Design review of a minibinder against the oxygen sensor histidine kinase NreB

The target was the oxygen sensor histidine kinase NreB from Adonisia turfae.

Target sequence: MLLLVNALLAERASRQQLTVAHHRLRQYALRIQDQAALQERNRIAREIHDAVGHSLTALRIQLENARLFSHSDTHKTEDHLKVAQQLAAKALSEIRQSVSTLQSDPLQGKSLITVLEQLCLDFQQHMNGEFVYTLDVLRPLPTETSATVYRLLQEAMTNVARHSHADHIKLQVKTESGYLWLILEDNGIGFDPAKNTAGFGLSSMKERTAAMGGHLQFITAPGEGCQLRAQLPLVEVMA

Starting binder: MNELYTSEEAALIALWRALAILRRGDLDDEARAIYLRTIDSALDVLERGDDGSRYEFTPDGKTIRRVN

Predicted complex (target, then binder):
């Protein structure tokens, strides 16, 4: 009797230690992946900054030439101002395009609310049922938090579209009391969370949410629809 | 929530707009000097680079302003 109790306590302690070690290893692996991605981002950012610097030099030359001719040749002045304006537009376009190719910015430099509205409109156009959504995001968010929200919603909507067979879907995204809440409900077939129902990305979504210091919960059972609840802190959290 | 811009992006937008106004060629000397100063300020921001400031357009789309 005492030997069985001691074995159970030792097993519990070993599982707790393994759980802590697994979280530490996962956080370390994410840091290594982020560090390598950050180094490539920094290399690309230096290339972008260098390109902007070349445009800045060309802009200054065009503006100096425009000043030089401002009292003697109106056509040359206009031509130099036109080229300067084209250089400014080109530089802005290059910054926007290069930011969109970085792995850590799936929003392509756009605001979170803008991309969420487009995602909701696209989803609404492609479903055969009722989709109701509320987007109440009252403050700008850190880039990493915004990217996480976008990826979570995109994955969750994909799951609903492919697997739920729902005809009533409700989405709420809101900021409240220092947190962002994402709540997606459907009246579909649901699933058994104790079974791995094949490639829904549930582990990835939980890990991504936890890496931001947040929590992800699924409330579901077979035949009872699904409710996804994500809670993300609005302050940046170092892992 | 509006789309956010970095200080470099805001400077390029301000520069582009000031150049568009100067190209019209219908400004008095006082107004022209204002837009030339705007251009010079935008170029200084571009030379310094991103400083963490963030900007948004007003709802009417006419003005860009800092939000942090």

All structures and changes in binding described here are computed predictions, and none was measured.

Candidate 1. Serine was put in place of Glu47, a residue in the binder's second helix that formed a salt bridge with the target's Arg60. Predicted binding was unchanged, and the starting design remained the baseline. The serine made no lasting contact, and the binder settled in a somewhat different position. That salt bridge appeared dispensable, as exposed ion pairs often are.

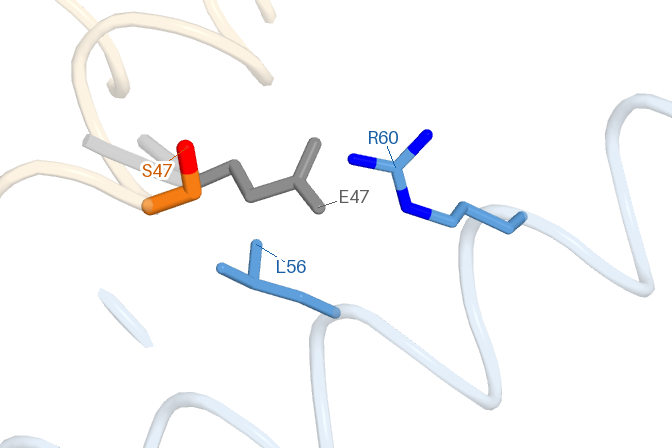
Serine in place of binder Glu47 near target Leu56 and Arg60, with the old side chain in gray, the new one in orange and target residues in blue. These views use one predicted model apiece and draw its polar contacts as dashes; some don't hold up in repeat predictions, and the text doesn't count them.

Candidate 2. Serine replaced Glu9 in the binder's first helix. The glutamate lay against the target's Leu92, Ile95 and Arg96 and paired with the arginine's charge. The candidate came out far behind in the prediction and was dropped. No reliable bound arrangement emerged, suggesting that this baseline depended on the glutamate's reach or charge, both of which serine lacks.

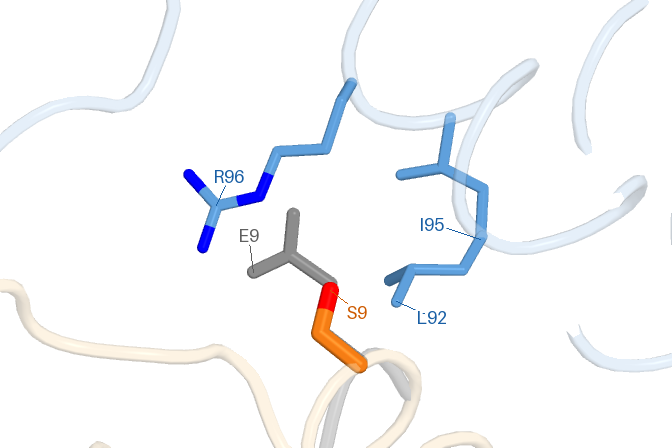
Serine in place of binder Glu9, laid onto the baseline's pose, with target Leu92, Ile95 and Arg96.

Candidate 3. The binder received lysine in place of Glu9, alanine in place of Leu19 and methionine in place of Leu43. Glu9 paired with the target's Arg96, Leu19 in the first helix touched its Ala84 and Gln85, and Leu43 in the second helix met its Leu56 and Arg60. Predicted binding was greatly reduced, and none of the swaps was kept. The model could not place the binder with confidence. Lysine might have repelled Arg96, and alanine would have removed nonpolar surface, but the effects could not be separated.

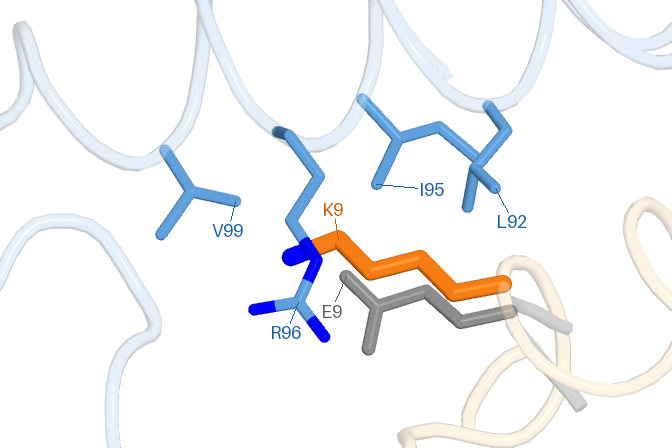
Lysine in place of binder Glu9, laid onto the baseline's pose, with target Leu92, Ile95, Arg96 and Val99.

Candidate 4. Isoleucine took the place of the binder's Leu19, which rested against the target's Ala84 and Gln85. Predicted binding improved, and this became the baseline. Isoleucine kept those neighbors and also reached the target's Leu63 and Leu81, although binder Leu15 lost touch with target Ala88. Since leucine and isoleucine are the same size, the gain probably came from shape, with the branch nearer the backbone fitting better between the target's helices.

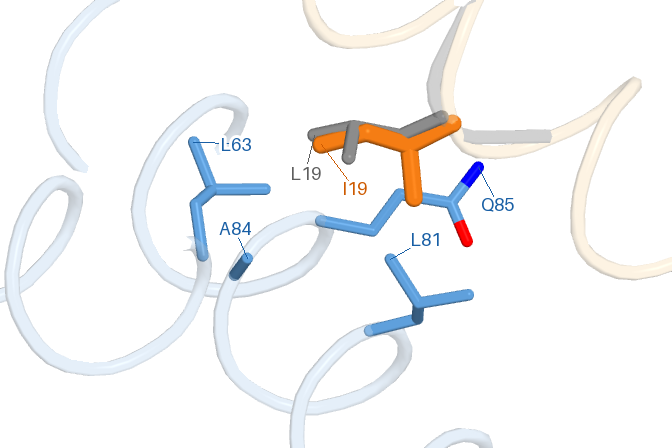
Isoleucine in place of binder Leu19, with target Leu63, Leu81, Ala84 and Gln85.

Candidate 5. Glutamate was tried in place of Leu12, which extended from the binder's first helix onto the target's Ala88, Ala91 and Leu92. This fell far behind the baseline in the prediction and was discarded. The bound position became uncertain. Those target side chains offer a carboxylate no partner, so burying one there would probably cost water contacts while also giving up the leucine's fit.

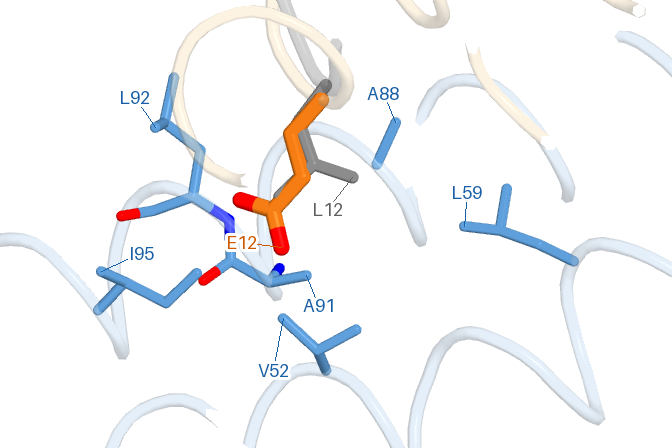
Glutamate in place of binder Leu12, laid onto the baseline's pose, with target Val52, Leu59, Ala88, Ala91, Leu92 and Ile95.

Candidate 6. Arginine went in place of the binder's Ile19, then nestled among the target's Leu63, Leu81, Ala84 and Gln85. The result was a large reduction in predicted binding, so isoleucine stayed. No dependable model of the complex was obtained. A long, charged side chain was probably a poor match for this compact, mostly nonpolar site.

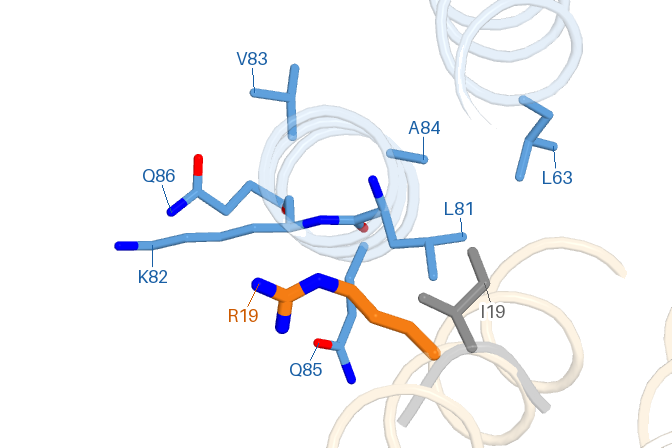
Arginine in place of binder Ile19, laid onto the baseline's pose, with target Leu63 and the stretch from Leu81 to Gln86.

Candidate 7. Serine in place of the binder's Trp16 was combined with arginine in place of Ile19. The tryptophan, in the first helix, covered the target's Gln85, Ala88 and Ala89, with a hydrogen bond to Gln85 involving the backbone, while Ile19 filled the adjoining site by Leu63 and Leu81. The pair came out far behind in the prediction and was set aside. Again the binder had no trustworthy placement. Serine would have removed a broad ring surface, but arginine alone had done similar damage, so this said little about Trp16.

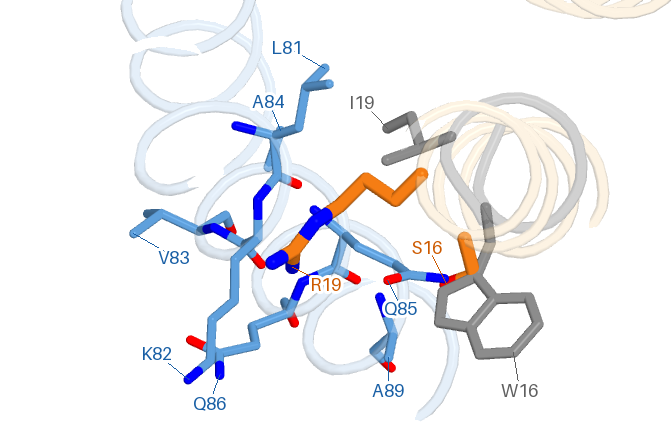
Arginine and serine in place of binder Ile19 and Trp16, laid onto the baseline's pose, with target Leu81 through Gln86 and Ala89.

Candidate 8. The binder's first helix took lysine in place of Glu9, leucine in place of Ala20 and tyrosine in place of Arg23. Glu9 paired with the target's Arg96, and Ala20 only grazed its Gln85. Arg23 formed a salt bridge with the target's Glu78, hydrogen-bonded to Gln85 and lay along Leu81 and Lys82. Predicted binding was sharply reduced, and the baseline stood. The binding geometry was left unresolved. Removing the binder's charged partners for both Arg96 and Glu78 was a plausible cause, though no single swap could be blamed.

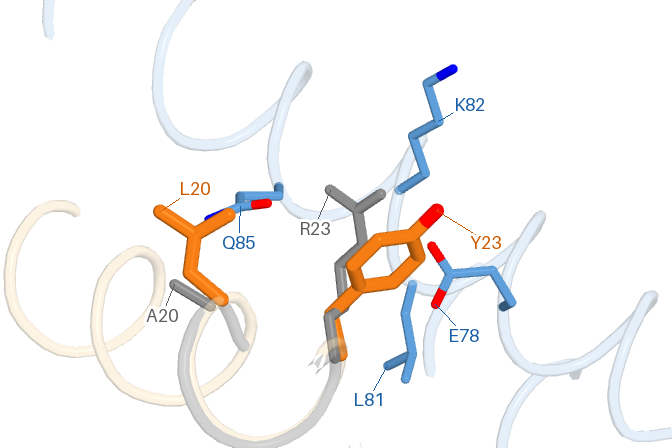
Tyrosine and leucine in place of binder Arg23 and Ala20, laid onto the baseline's pose, with target Glu78, Leu81, Lys82 and Gln85.

Candidate 9. Valine was substituted for the binder's Leu12, which contacted the target's Ala88, Ala91 and Leu92. In the prediction it finished far behind, and leucine was retained. The model found no convincing way to seat the binder. Valine is shorter and less favorable in a helix, so, taken with the glutamate result, this suggested that the site needed leucine's length and shape as well as its nonpolar character.

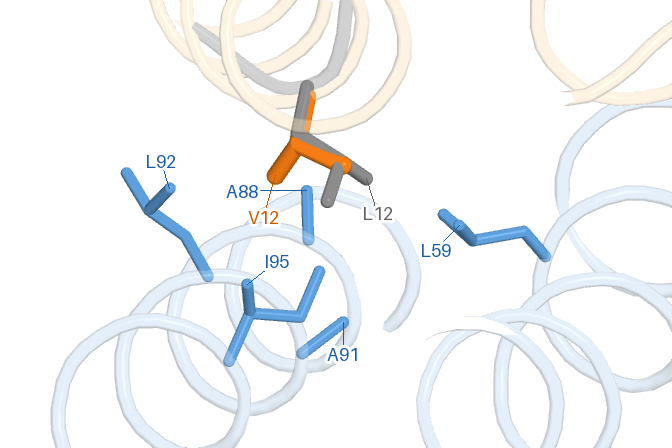
Valine in place of binder Leu12, laid onto the baseline's pose, with target Leu59, Ala88, Ala91, Leu92 and Ile95.

Candidate 10. Tryptophan was introduced in place of Leu36, a residue of the binder's second helix that only brushed the target's Arg67. The candidate came out ahead in the prediction and became the baseline. The ring spread across the target's Leu63, Ala66, Arg67 and Leu81. It probably covered nonpolar surface that leucine could not reach, extending the patch already engaged by binder Ile19.

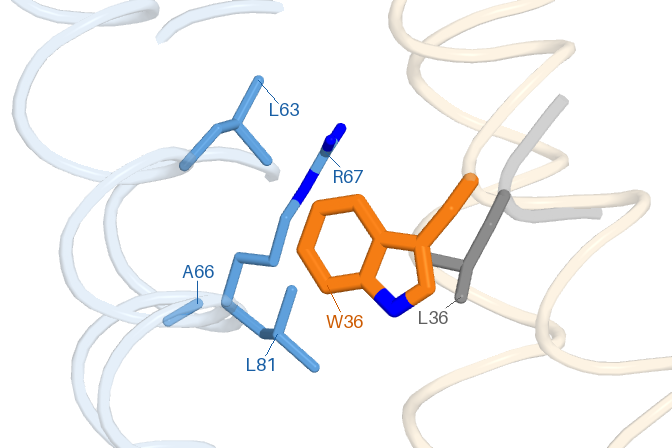
Tryptophan in place of binder Leu36, with target Leu63, Ala66, Arg67 and Leu81.

Candidate 11. The swaps were histidine in place of the binder's Trp16 and tyrosine in place of its Ile39. Trp16 lay over the target's Gln85, Ala88 and Ala89, and Ile39, in the second helix, touched its Leu63. Predicted binding was greatly reduced, and neither was carried forward. The complex could not be modelled with confidence. Histidine offers a smaller, more polar ring, and tyrosine might have crowded the area around Leu63, so either or both could have been responsible.

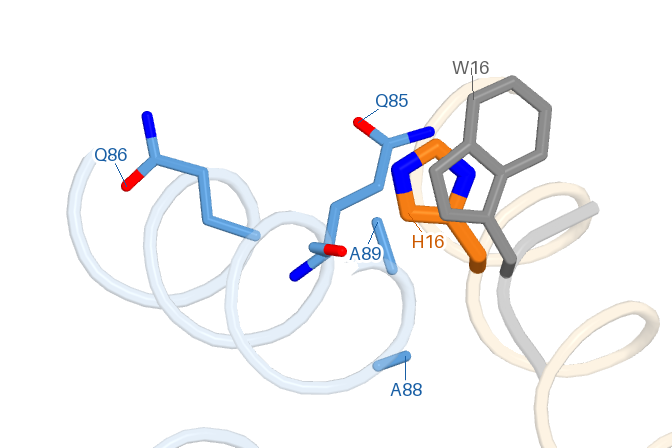
Histidine in place of binder Trp16, laid onto the baseline's pose, with target Gln85, Gln86, Ala88 and Ala89.

Candidate 12. Leucine replaced Arg54, a binder loop residue with no persistent contact with the target. The swap left predicted binding unchanged and was not adopted. Leucine also stayed clear of the target, which probably explained why losing the charge mattered so little.

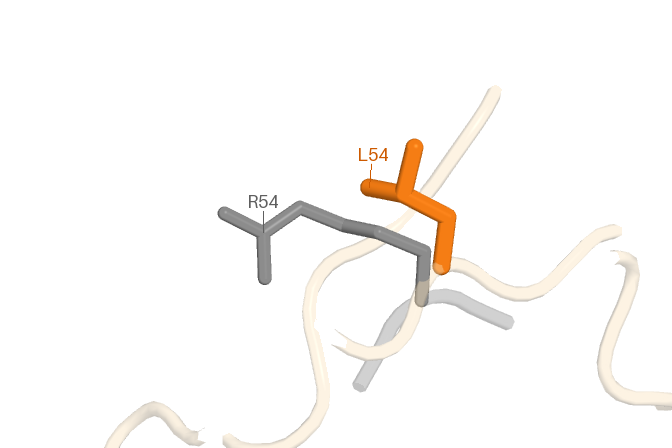
Leucine in place of binder Arg54, with no target residue close enough to be drawn.

Candidate 13. Tyrosine was placed at the binder's position 19, where isoleucine touched the target's Leu63, Leu81, Ala84 and Gln85. The prediction put it far behind, and Ile19 stayed. No credible bound position was found. The rigid ring and its hydroxyl probably needed more room than the site allowed. Alongside the leucine and arginine results, this pointed to a preference for a medium-sized aliphatic side chain.

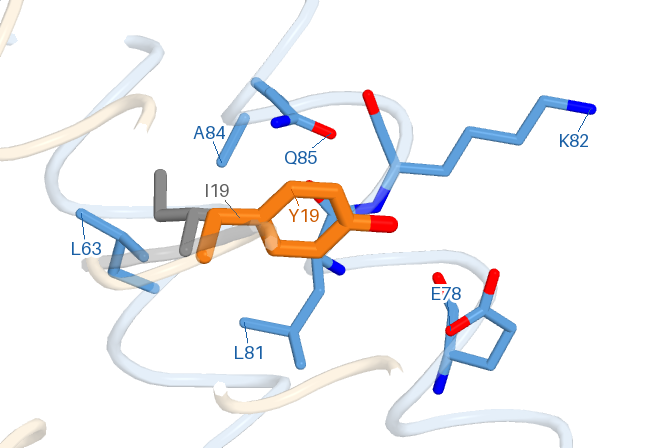
Tyrosine in place of binder Ile19, laid onto the baseline's pose, with target Leu63, Glu78, Leu81, Lys82, Ala84 and Gln85.

Candidate 14. Serine in place of the binder's Glu47 was tried on the current baseline, where the glutamate leaned on the target's Leu56 as well as pairing with Arg60. Predicted binding was essentially unchanged, so glutamate remained. Serine only skimmed those residues, the binder moved, and its Glu3 no longer rested against the target's Arg96. As in the first candidate, the salt bridge seemed to contribute little.

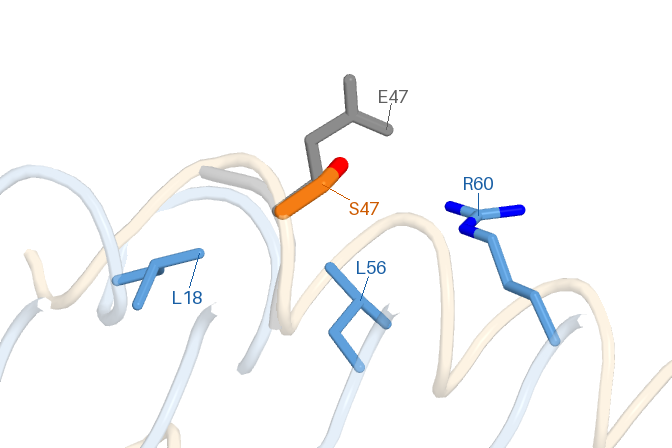
Serine in place of binder Glu47, with the old binder laid onto the new pose, beside target Leu18, Leu56 and Arg60.

Candidate 15. Isoleucine went in place of Leu22, in the binder's first helix, which had only glancing contact with the target's Leu81. The two designs came out level in the prediction, and the baseline was kept. Isoleucine touched Leu81 just as lightly. The exchange that had helped at position 19 probably had too little target surface to work with here.

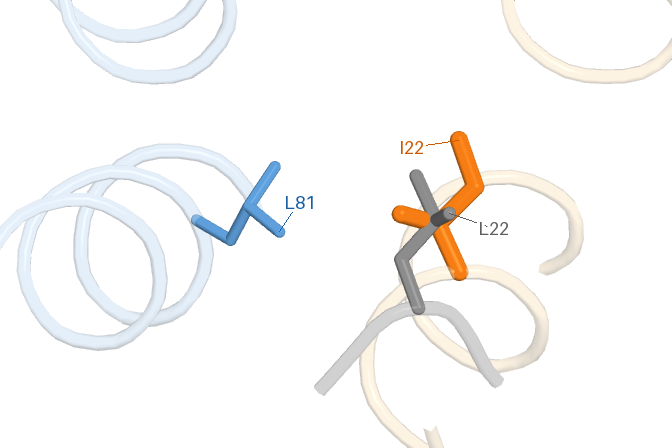
Isoleucine in place of binder Leu22, with target Leu81.

Candidate 16. The binder took serine in place of Glu9, methionine in place of Leu46 and leucine in place of Arg54. Glu9 still met the target's Leu92, Ile95 and Arg96, Leu46 in the second helix touched its Leu56, and Arg54 had no regular partner. Predicted binding improved, and all three swaps entered the baseline. The binder repositioned, with Ser9 against the target's Ile48, Met46 spanning its Val52 and Leu56, and Leu54 still free. Binder Asp50 gained a salt bridge with target Arg41 and contact with Ala45. Binder Trp16 reached target Leu92 but lost its hydrogen bond to Gln85, and binder Glu3 let go of target Arg96. Ser9 had been very costly alone on the starting design, so the new position, perhaps supported by the flexible methionine, seemed to remove the reliance on Glu9. No swap could be credited individually.

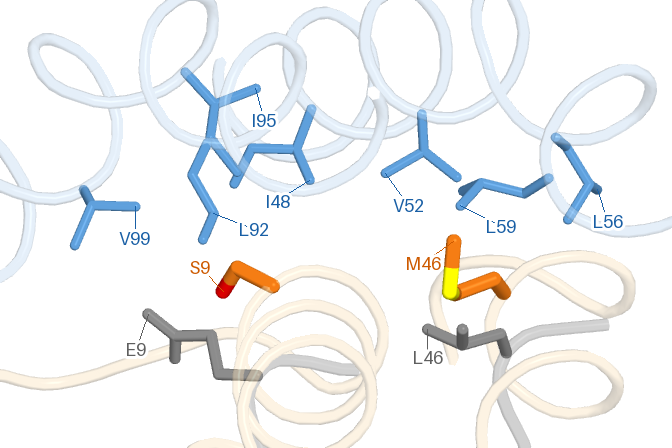
Serine and methionine in place of binder Glu9 and Leu46, with target Ile48, Val52, Leu56, Leu59, Leu92, Ile95 and Val99.

Candidate 17. In the binder's second helix, tyrosine replaced Asp44, which formed a salt bridge with the target's Arg60, and tryptophan replaced Met46, which lay on its Val52 and Leu56. This came out far behind in the prediction, and both swaps were dropped. Tyr44 found no stable partner, while Trp46 added the target's His49 to the methionine's neighbors. The binder shifted, and its Leu12 left target Ala88 for Leu56 and Ile95. Binder Ser9 and Leu15 also lost target Ile48 and Leu59, respectively. The bulky ring might have displaced the first helix, but the missing salt bridge could also have mattered.

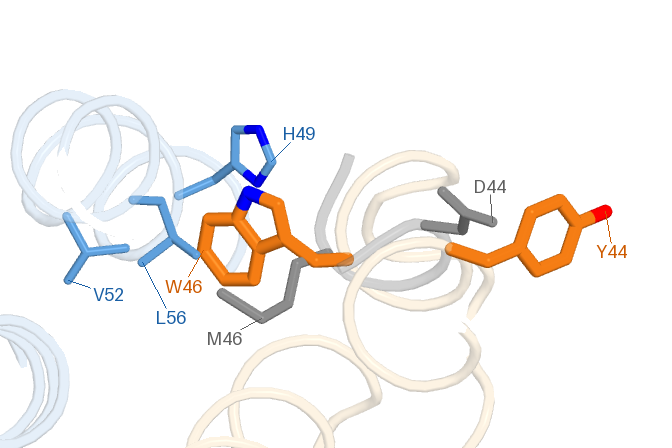
Tryptophan and tyrosine in place of binder Met46 and Asp44, with the old binder laid onto the new pose, beside target His49, Val52 and Leu56.

Candidate 18. Leucine went in place of Ala14 in the binder's first helix, and tyrosine in place of Glu56 in its first strand. Neither old residue was in sustained contact with the target. The candidate came out ahead in the prediction, and both swaps were kept. The new side chains stayed off the target too. Elsewhere, binder Thr6 gained contact with target Ala45, and binder Gly52 lost a backbone hydrogen bond to target Arg41. The contacts did not explain the gain, though an effect on the binder's own fold was possible.

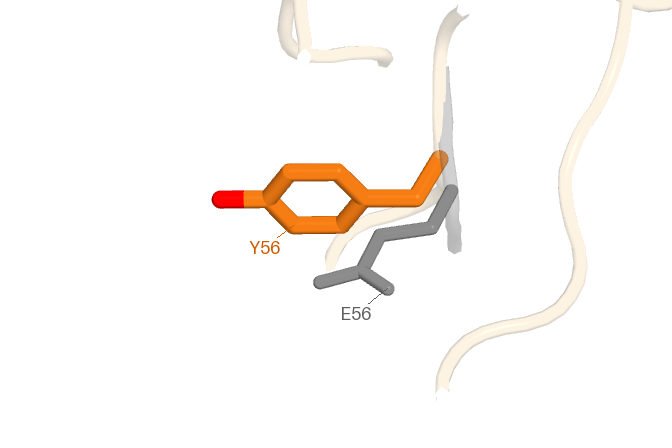
Tyrosine in place of binder Glu56, with no target residue close enough to be drawn.

Candidate 18 was the best design overall, far ahead of the start in predicted binding and with a confidently modelled interface. It differed from the starting binder by Ser9, Leu14, Ile19, Trp36, Met46, Leu54 and Tyr56.

Final binder: MNELYTSESAALILLWRAIAILRRGDLDDEARAIYWRTIDSALDVMERGDDGSLYYFTPDGKTIRRVN

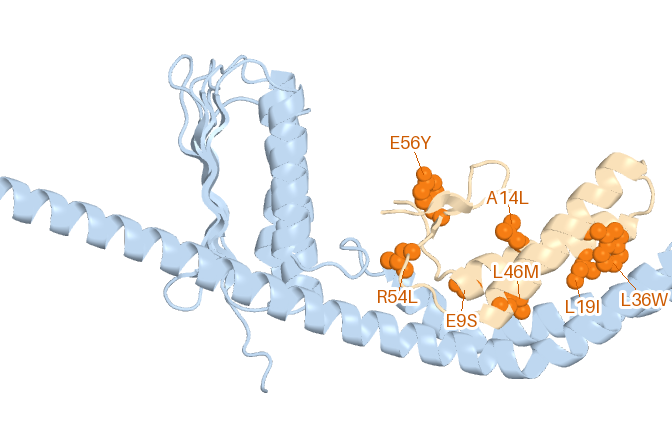
The whole final complex, with the target in pale blue, the binder in pale orange and the side chains that differ from the start as orange spheres.

The predictions favored closely fitted nonpolar side chains against this target's helices. The best-supported choices in the binder were leucine at position 12 against target Ala88, Ala91 and Leu92, isoleucine at 19 between target Leu63 and Leu81, and tryptophan at 36 across target Leu63, Ala66, Arg67 and Leu81. Binder Trp16 over target Gln85 through Leu92, and binder Met46 on target Val52 and Leu56, also carried the modelled interface, although neither was tested alone.

Around that core, the final model paired binder Arg23 with target Glu78, Asp40 with Arg67, Asp44 with Arg60 and Asp50 with Arg41, though the separate value of these salt bridges was not established. Binder positions 22, 47 and 54 tolerated the swaps tried. Position 9 depended on context, favoring glutamate while it faced target Arg96 and accepting serine once the binder had moved toward Ile48.

The predictions argued against a charged or shortened side chain at binder position 12, and against arginine or tyrosine at 19. Combinations that shrank Trp16, put lysine at 9, replaced Arg23 or added aromatic bulk at 39, 44 or 46 also fared poorly. In these models, a larger side chain appeared to help where uncovered target surface lay within reach, and to hurt where the fit was already close.